# Antibody recognition of a Streptomyces peptidoglycan binding-like domain-containing protein

Target sequence: MDPDGAGTLREGATGPEVTELQQRLLRIPDVYRDGATSGSYDPTLTAAVARFQLWYGIRGDETGVYGNDTRAALESRTAPVSG

Starting antibody Fv, with each chain numbered sequentially: VH: QVQLPESGPRLVKPSETLSLTCSVSGESISSRRYFWTWIRQHPGKGLEWIGNIFVMSITSYSPSLKTRLTISIDTSKNQFYLRLNSATAADTAVYYCARFPMGGREELEEKDNKPVWGQGTTVTVSS VL: DIVMTQSPLSLPVTPGEPASISCRSSQSLLTPTGIDLLDWYLQKPGQSPQLLIYLASNRFSGVPDRFSGSGSGTYFTLKISRVEAEDVGVYYCMQGIDLKFTFGQGTKVEIK

Co-folded model of the target and the binder:
């Protein structure tokens, strides 16, 4: 059993889970400025996650950390369009 | 009760580094709900935001000070710091550290969600 | 950078009369969820600033109901329905939309 499929992501993380986070954040207006799909959780991505949390009222996770509450909010707003 | 005393030298010579410490008591500085902030106020003037730090590596700096400014945090000492290099007389001010909430609107009805300001410390930059 | 402009900068008042302070932002302070990241502070003489209104219109706990905030986006107003002697000091708006803060220049309220 994988209790955390994608798990918590934070600065320093790398891999396809980070790339998916980056792709989803690029679909949210104005939060991921100068954003990339590098697969690296850098300070720019950390600031983008913090901005998303601030603007969308996410309070359950550490600021700048992609935890369960932030993931739920982001995935609900960027669910795949057909396909 | 949360308190944010500022400390550091009150007299700084021009070209030297202005260094201040904010010691946080009454809560852990690792709280994810706050901006940890430096603000200053020149004699007879209004409030000027200097910069924020939140999470380990995220800082936001005033554009006018950015090239001289470092804000850092030491969670093991429950402190955050201001370093302003190449001080000039224009840096003479009262310096405040502060804690500002980052959370949503309904949670601000509690005392633990209110902004907290230090008492302020006067730093004079004088030749 | 976001510029915050307060008007007026000096406001002499007679006790018992209303007062109004405006704050204009060079950029919208409204989040995608409909929340304005604009707060109002009062700095009484010799004191650190204290919160009056948060998120444009919410009175902080313990703040008298003669204080009210309104506005959205780029223009905000703080009103005092009946000024009292204890209300003297400098009022600041502060924006927090972009992980940064900017204060307005301040409005000095004093009894004439």
């Amino acid at each position: 059993m994988d209790p955390d499929g994608a798990g918590t992501l934070r600065e320093g993380a790398t891999g396809p889970e980070v790339t998916e986070l980056q792709q989803r954040l690029l679909r949210i207006p104005d939060v991921y400025r100068d954003g990339a799909t590098s697969g690296s959780y850098d300070p720019t991505l950390t600031a983008a996650v913090a901005r998303f949390q601030l603007w969308y009222g996410i309070r359950g996770d550490e600021t700048g950390v992609y935890g369960n509450d932030t993931r739920a909010a982001l995935e609900s707003r960027t669910a795949p369009v057909s396909g | 009760q949360v308190q944010l005393p500022e400390s550091g030298p009150r007299l700084v010579k021009p070209s030297e580094t202005l260094s201040l410490t904010c010691s946080v008591s009454g809560e852990s500085i690792s709280s994810r709900r706050y901006f940890w902030t430096w603000i200053r106020q020149h004699p007879g003037k209004g409030l000027e935001w200097i910069g924020n730090i939140f999470v380990m590596s995220i800082t936001s700096y005033s554009p006018s000070l950015k090239t001289r400014l470092t804000i850092s945090i030491d969670t093991s000492k429950n402190q955050f710091y201001l370093r302003l290099n190449s001080a000039t007389a224009a840096d003479t001010a009262v310096y405040y550290c502060a804690r500002f909430p980052m959370g949503g609107r309904e949670e601000l009805e509690e005392k633990d969600n209110k902004p907290v300001w230090g008492q302020g410390t006067t730093v004079t930059v004088s030749s | 950078d976001i510029v915050m402009t307060q008007s007026p900068l000096s406001l002499p008042v007679t006790p018992g009369e209303p007062a109004s302070i405006s704050c204009r932002s060079s950029q919208s302070l409204l989040t995608p969820t409909g929340i304005d990241l604009l707060d109002w502070y009062l700095q009484k003489p010799g004191q650190s600033p204290q919160l009056l209104i948060y998120l444009a219109s919410n009175r902080f706990s313990g703040v008298p109901d003669r204080f009210s905030g309104s506005g959205s986006g780029t223009y905000f107003t703080l009103k005092i329905s009946r000024v009292e002697a204890e209300d003297v000091g400098v009022y600041y708006c502060m924006q927090g939309i972009d992980l940064k803060f900017t204060f307005g220049q301040g409005t000095k309220v004093e009894i004439k």

All structures and binding outcomes here come from computation, not from experiment.

## Step 1

Heavy R32S + light I97W + light L99W is predicted to diminish binding sharply relative to the starting design, which remains the template (the best design so far). In the template, heavy Arg32 rests against target Glu62, light Ile97 makes a backbone hydrogen bond to target Trp55, and light Leu99 packs against target Ala47, Ala50 and Arg51. The variant cannot be placed reliably on the target. Two bulky indoles may overcrowd CDR-L3, but no single edit can be blamed.

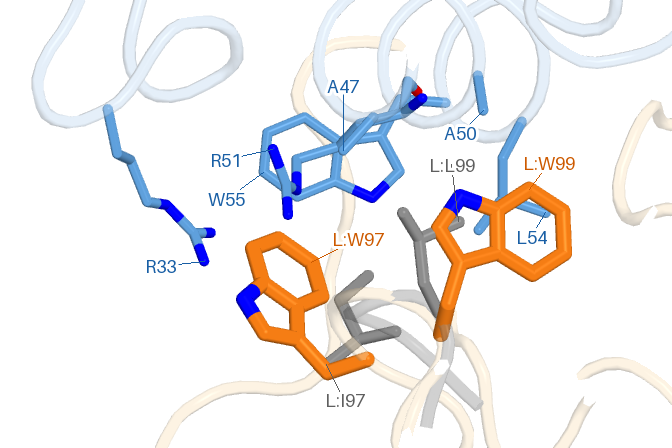
Light L99W and I97W, with the variant laid onto the earlier pose near target Ala50, Arg51 and Trp55; old side chains are gray, new ones orange and target residues blue. Here and below, any dashes link polar atoms that lie close in one sampled model; the text goes by what most predictions agree on, which may be fewer bonds.

## Step 2

Heavy G104R leaves predicted binding about the same and is not kept. Gly104, in CDR-H3, only grazes target Arg59, and the arginine finds no lasting partner. Its long side chain apparently adds nothing to the interface.

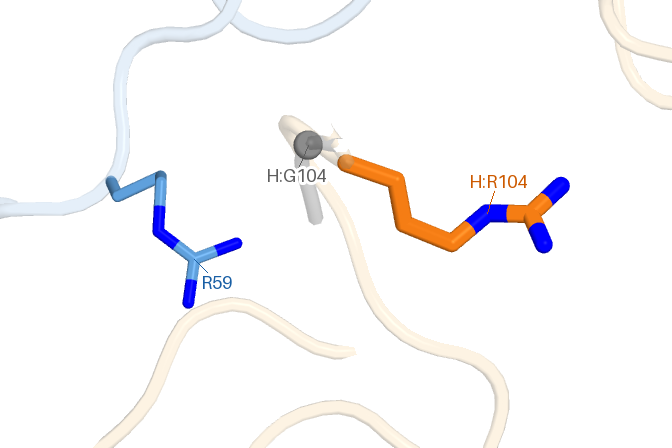
Heavy G104R beside target Arg59.

## Step 3

Light T33I + L37Y is expected to enhance affinity and gives a new template. In CDR-L1, Ile33 gives up threonine's hydrogen bond to the target Trp55 backbone but still packs against target Tyr56. Tyr37 retains leucine's contact with target Leu54 and adds a hydrogen bond to that residue's backbone.

A nonpolar group beside an aromatic ring and a hydroxyl that reaches the main chain both plausibly suit this helix end, although their contributions cannot be separated. Elsewhere, heavy Arg32 gains a hydrogen bond to the target Thr63 backbone but now lies close to the like-charged target Arg10.

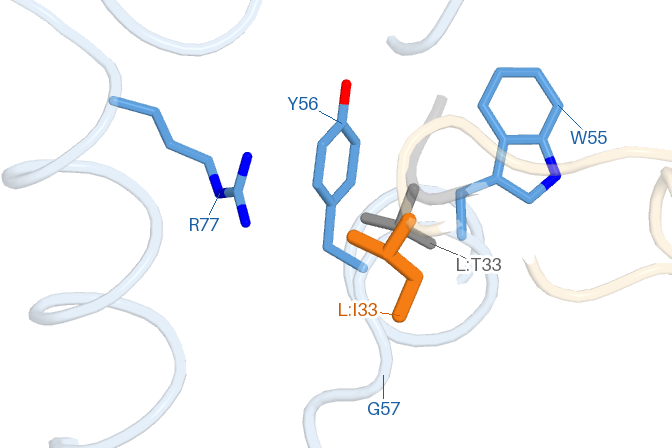
Light T33I near target Trp55, Tyr56 and Arg77.

## Step 4

Heavy R32S + heavy I58V + light I97Y brings a predicted gain, and all three edits enter the template. Heavy Ser32 keeps a backbone hydrogen bond to target Thr63, shedding arginine's other contacts and its proximity to target Arg10. Heavy Val58, in CDR-H2, touches only target Thr46, where isoleucine also reached Pro43 and Ala47. Light Tyr97 preserves the backbone hydrogen bond to target Trp55 and now packs against it too.

Relief of charge repulsion and added aromatic contact are both reasonable explanations. The return of R32S also suggests that the tryptophans were the trouble in step 1.

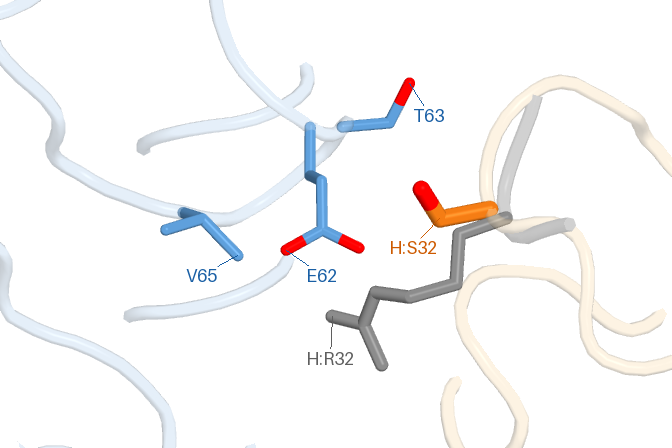
Heavy R32S near target Glu62, Thr63 and Val65.

## Step 5

Heavy V55L + light I35H is predicted to destabilize the complex, so the template stands. Heavy Leu55, in CDR-H2, keeps valine's contacts with target Thr46 and Thr63 and extends to Gly64. Light residue 35 has no stable target contact in either form, while heavy Glu106 gains a salt bridge to target Arg59. These contacts do not explain the loss.

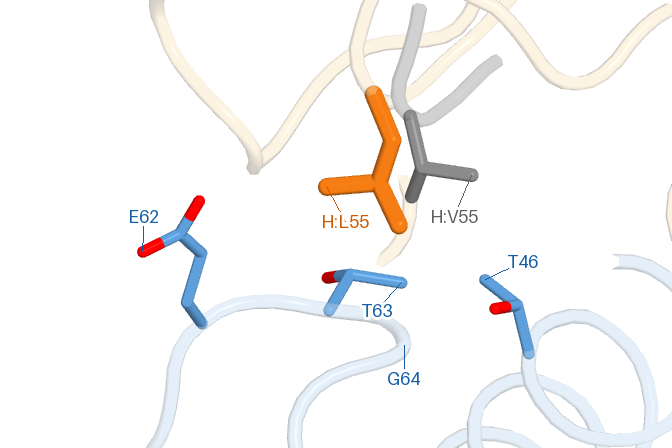
Heavy V55L among target Thr46, Thr63 and Gly64.

## Step 6

A large predicted loss follows light L99G, which is discarded. Leu99 lies against Ala47 and Arg51 on the target helix. With glycine, the antibody adopts a different pose in which this position merely brushes target residues Leu54 to Gly57. The leucine probably helps seat CDR-L3, and glycine may also loosen the loop.

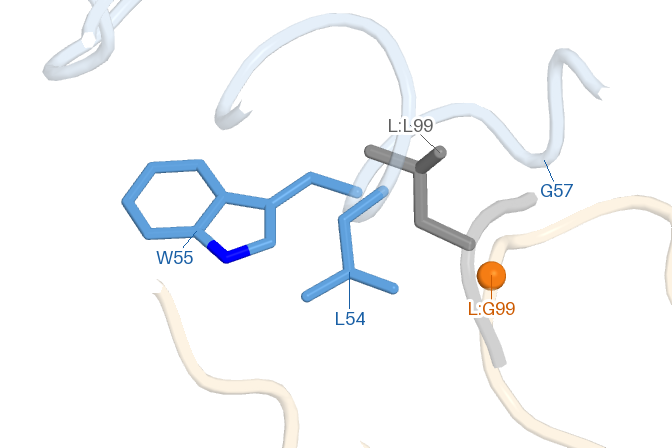
Light L99G, with the old binder laid onto the new pose, near target Leu54, Trp55 and Gly57.

## Step 7

Heavy S32N has no clear effect on predicted affinity, and serine stays. Asparagine retains the backbone hydrogen bond to target Thr63, adds a main-chain one, and both touches and hydrogen-bonds to target Glu62. Such polar contacts may do little more than replace bonds to water.

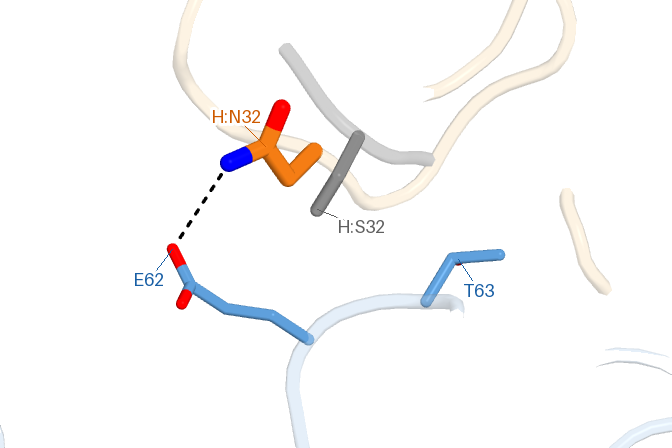
Heavy S32N beside target Glu62 and Thr63.

## Step 8

With heavy S32Y, predicted binding again holds level and the template is unchanged. The ring rests on target Glu62, the backbone bond to Thr63 persists, and heavy Met102 picks up target Ala50 and Leu54. Serine, asparagine and tyrosine all share that backbone bond, so side-chain size seems to matter little here.

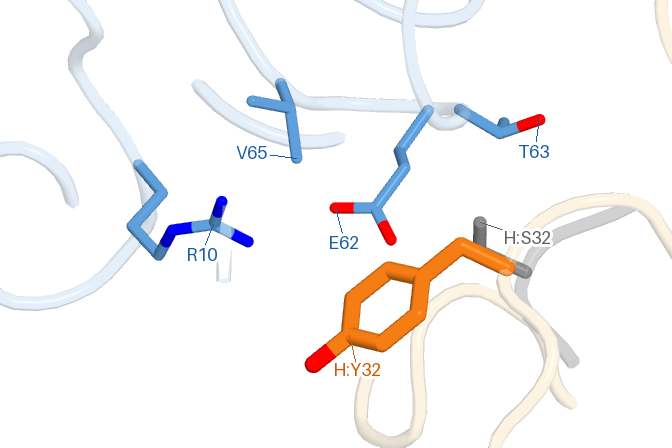
Heavy S32Y near target Arg10, Glu62 and Thr63.

## Step 9

Heavy V55L + light D98E is expected to reduce affinity greatly and is set aside. Heavy Leu55 loses target Thr46, keeps Thr63 and reaches Gly64. Light Glu98, in CDR-L3, still forms aspartate's salt bridges to target Arg33 and Arg51. The loss exceeds that of step 5, which also carried V55L. The longer acid may therefore fit the arginines less well, but the contacts do not establish this.

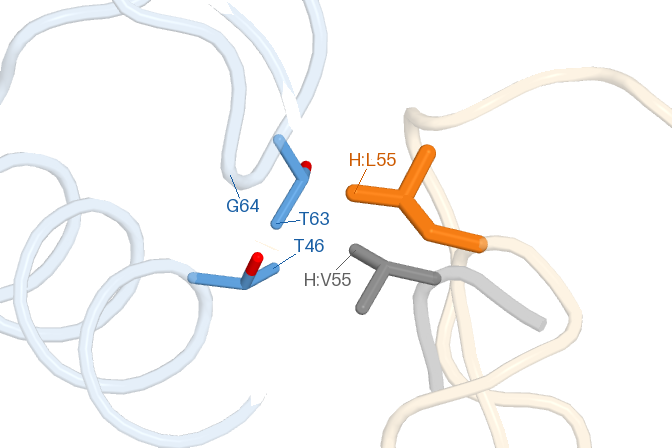
Heavy V55L near target Thr46, Thr63 and Gly64.

## Step 10

Heavy G104V + light T31P + light Y37I is predicted to diminish binding, and none of the edits is retained. Heavy Val104 gains contact with target Leu54. Light Pro31 and Ile37 still pack against target Trp55 and Leu54, respectively, but lack the hydroxyls with which Thr31 and Tyr37 bonded to the backbones of those residues. Losing both bonds is a likely cost, even though light Ile33 acquires a main-chain bond to target Trp55.

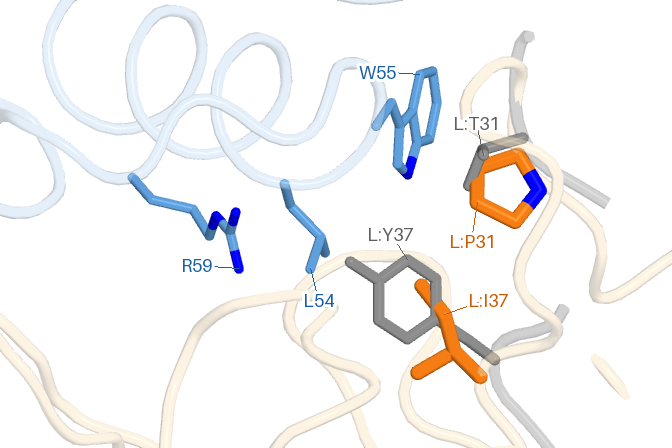
Light Y37I and T31P near target Leu54, Trp55 and Arg59.

## Step 11

Light D98S is predicted to destabilize the complex severely, leaving the template in place. The salt bridges to target Arg33 and Arg51 vanish, serine finds no consistent partner, and the pose shifts. Because this edit stands alone, it points directly to the aspartate as an anchor: a neutral hydroxyl cannot balance two positive charges.

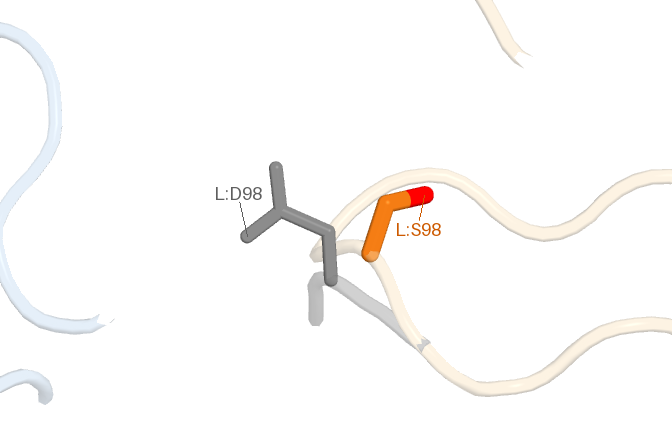
Light D98S, with the old binder laid onto the new pose and no target residue close enough to be drawn.

## Step 12

Light I35D + L99F is neutral for predicted binding and is not adopted. Residue 35 still makes no lasting target contact. Phe99 keeps leucine's contacts with target Ala47 and Arg51 and adds Ala50 and Leu54. The helix face seems to accept a phenyl ring without rewarding it, unless Asp35 masks a benefit.

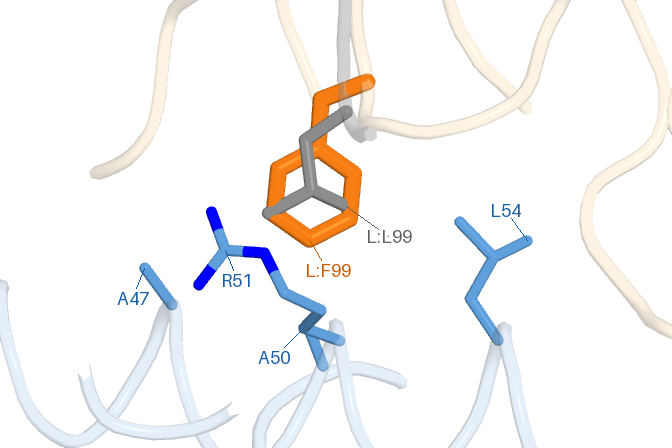
Light L99F against target Ala47, Ala50, Arg51 and Leu54.

## Step 13

Expected affinity hardly moves with heavy E107A, and glutamate stays. Glu107, in CDR-H3, lies against target Arg59 without forming a salt bridge, whereas alanine scarcely reaches it. An acid that merely neighbors an arginine appears dispensable, unlike the paired light Asp98.

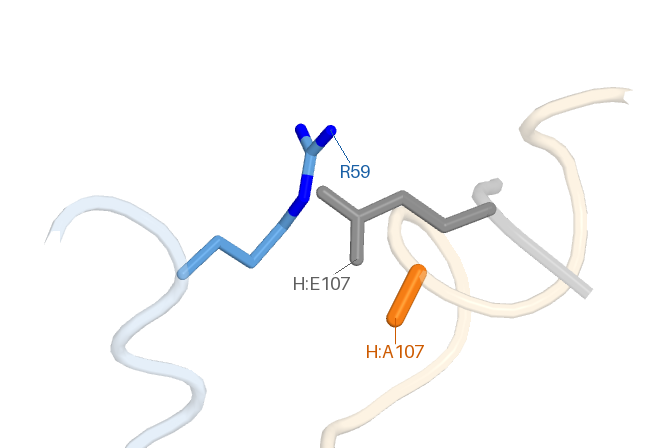
Heavy E107A beside target Arg59.

## Step 14

Heavy F54T + light D98T produces a large predicted loss and is dropped. Heavy residue 54, in CDR-H2, moves from target Ala50 to Leu54 and Thr63, and light Thr98 forms neither salt bridge. As the pose shifts, heavy Val55, Ser57 and Val58 lose their contacts with target Thr63, Glu11 and Thr46, respectively. Removing the aspartate could suffice, judging from step 11, so the role of heavy Phe54 is unresolved.

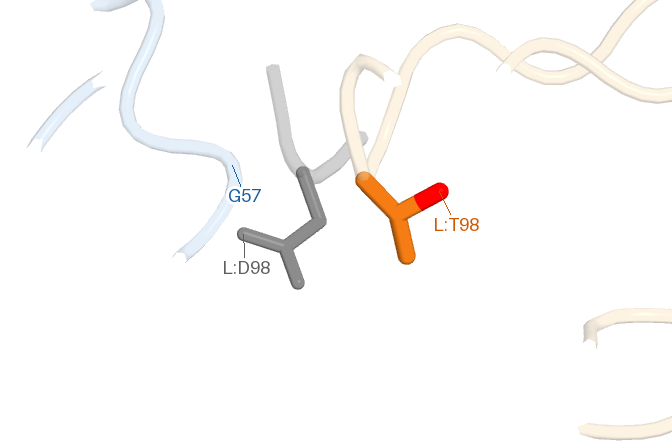
Light D98T, with the old binder laid onto the new pose, near target Gly57.

## Step 15

Heavy V55Q makes little difference to predicted binding, so valine is retained. Glutamine still touches target Thr46 and exchanges packing on Thr63 for a hydrogen bond to its backbone. The trade appears even, suggesting that this position need not be strictly hydrophobic.

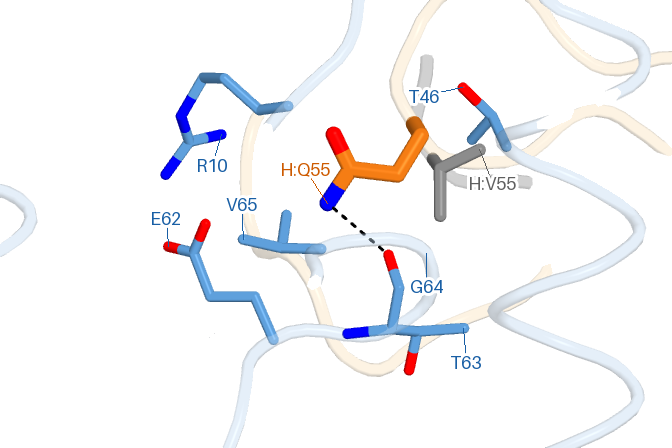
Heavy V55Q near target Thr46, Thr63 and Gly64.

## Step 16

Heavy M102F is predicted to boost binding and becomes the template. In the previous template, this CDR-H3 methionine packs only against target Thr63. Phenylalanine reaches target Ala50, Gln53 and Leu54 as well, spanning helix and loop. A broad, rigid ring probably fills this space better than a flexible chain. The predicted gain belongs to this edit alone, and comes despite light Leu99 losing contact with target Ala47.

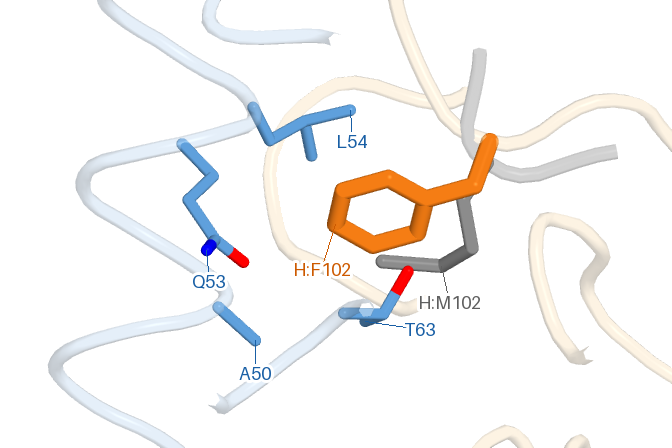
Heavy M102F among target Ala50, Gln53, Leu54 and Thr63.

## Step 17

Heavy S32K + light D98A is expected to reduce affinity steeply and is not carried forward. Heavy Lys32 forms a salt bridge to target Glu62 but also approaches the like-charged Arg10. Light Ala98 loses both salt bridges, and light Thr31 and Tyr37 lose their hydrogen bonds to the target backbone. As in step 11, the missing aspartate is the likeliest cause, and the new ion pair does not compensate.

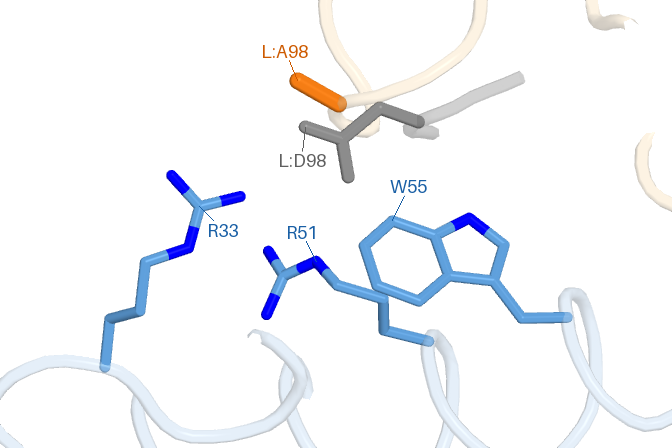
Light D98A near target Arg33, Arg51 and Trp55.

## Step 18

Heavy F54V + light I33Q is predicted to destabilize the complex greatly, and the template is kept. Light Gln33 packs against target Tyr56 as isoleucine did. Heavy Val54 contacts target Thr63, which Phe54 only grazed, along with Ala50. The pose shifts, and the same three CDR-H2 contacts disappear as in step 14. Phe54 may support the loop's position despite its slight direct contact, though neither replacement was tried alone.

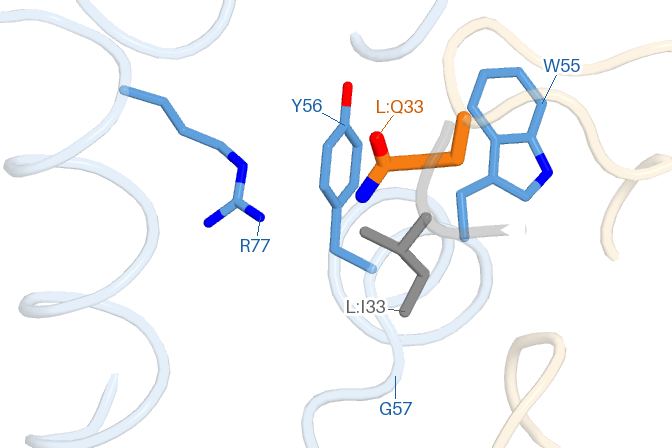
Light I33Q near target Trp55, Tyr56 and Arg77.

## What the target wants from a binder

The best design is the template from step 16. It carries heavy R32S + I58V + M102F and light T33I + L37Y + I97Y, has a confidently modelled interface, and is predicted to bind far better than the starting design.

Final sequences: VH: QVQLPESGPRLVKPSETLSLTCSVSGESISSSRYFWTWIRQHPGKGLEWIGNIFVMSVTSYSPSLKTRLTISIDTSKNQFYLRLNSATAADTAVYYCARFPFGGREELEEKDNKPVWGQGTTVTVSS VL: DIVMTQSPLSLPVTPGEPASISCRSSQSLLTPIGIDYLDWYLQKPGQSPQLLIYLASNRFSGVPDRFSGSGSGTYFTLKISRVEAEDVGVYYCMQGYDLKFTFGQGTKVEIK

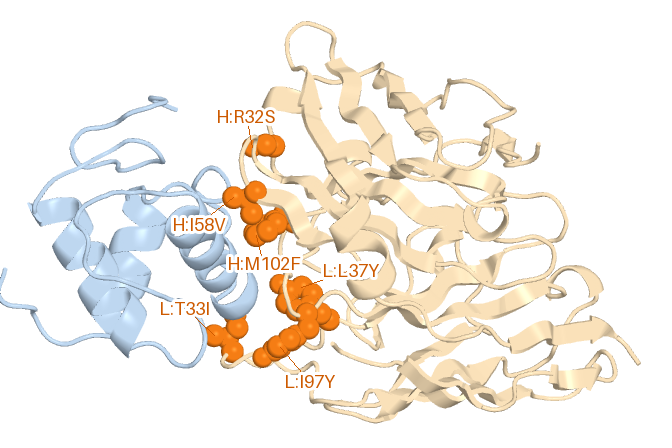
The whole final complex, with the target pale blue, the binder pale orange and side chains that differ from the start as orange spheres.

The predictions favor an aspartate at light 98, paired with target Arg33 and Arg51. Beside it, light 99 needs a substantial hydrophobic side chain against the target helix, with leucine or apparently phenylalanine serving. At heavy 102, they favor a phenyl ring spanning target Ala50, Gln53, Leu54 and Thr63.

Around target Leu54, Trp55 and Tyr56, the favored arrangement combines packing from light Pro32, Ile33 and Tyr97 with hydrogen bonds from light Thr31 and Tyr37 to the target backbone. The evidence here comes from combined edits. Heavy 32 holds target Thr63 through its backbone and accepts neutral side chains of varied size, while CDR-H2 contacts target Glu11, Thr46 and Thr63. The substitutions tried alone at heavy 55, 104 and 107 matter little.

The predictions argue most firmly against neutralizing light Asp98 or reducing light Leu99 to glycine. More tentatively, they disfavor glutamate at light 98, paired tryptophans in CDR-L3, loss of the CDR-L1 hydroxyls at 31 and 37, leucine at heavy 55, a small residue at heavy 54, and positive charge near target Arg10.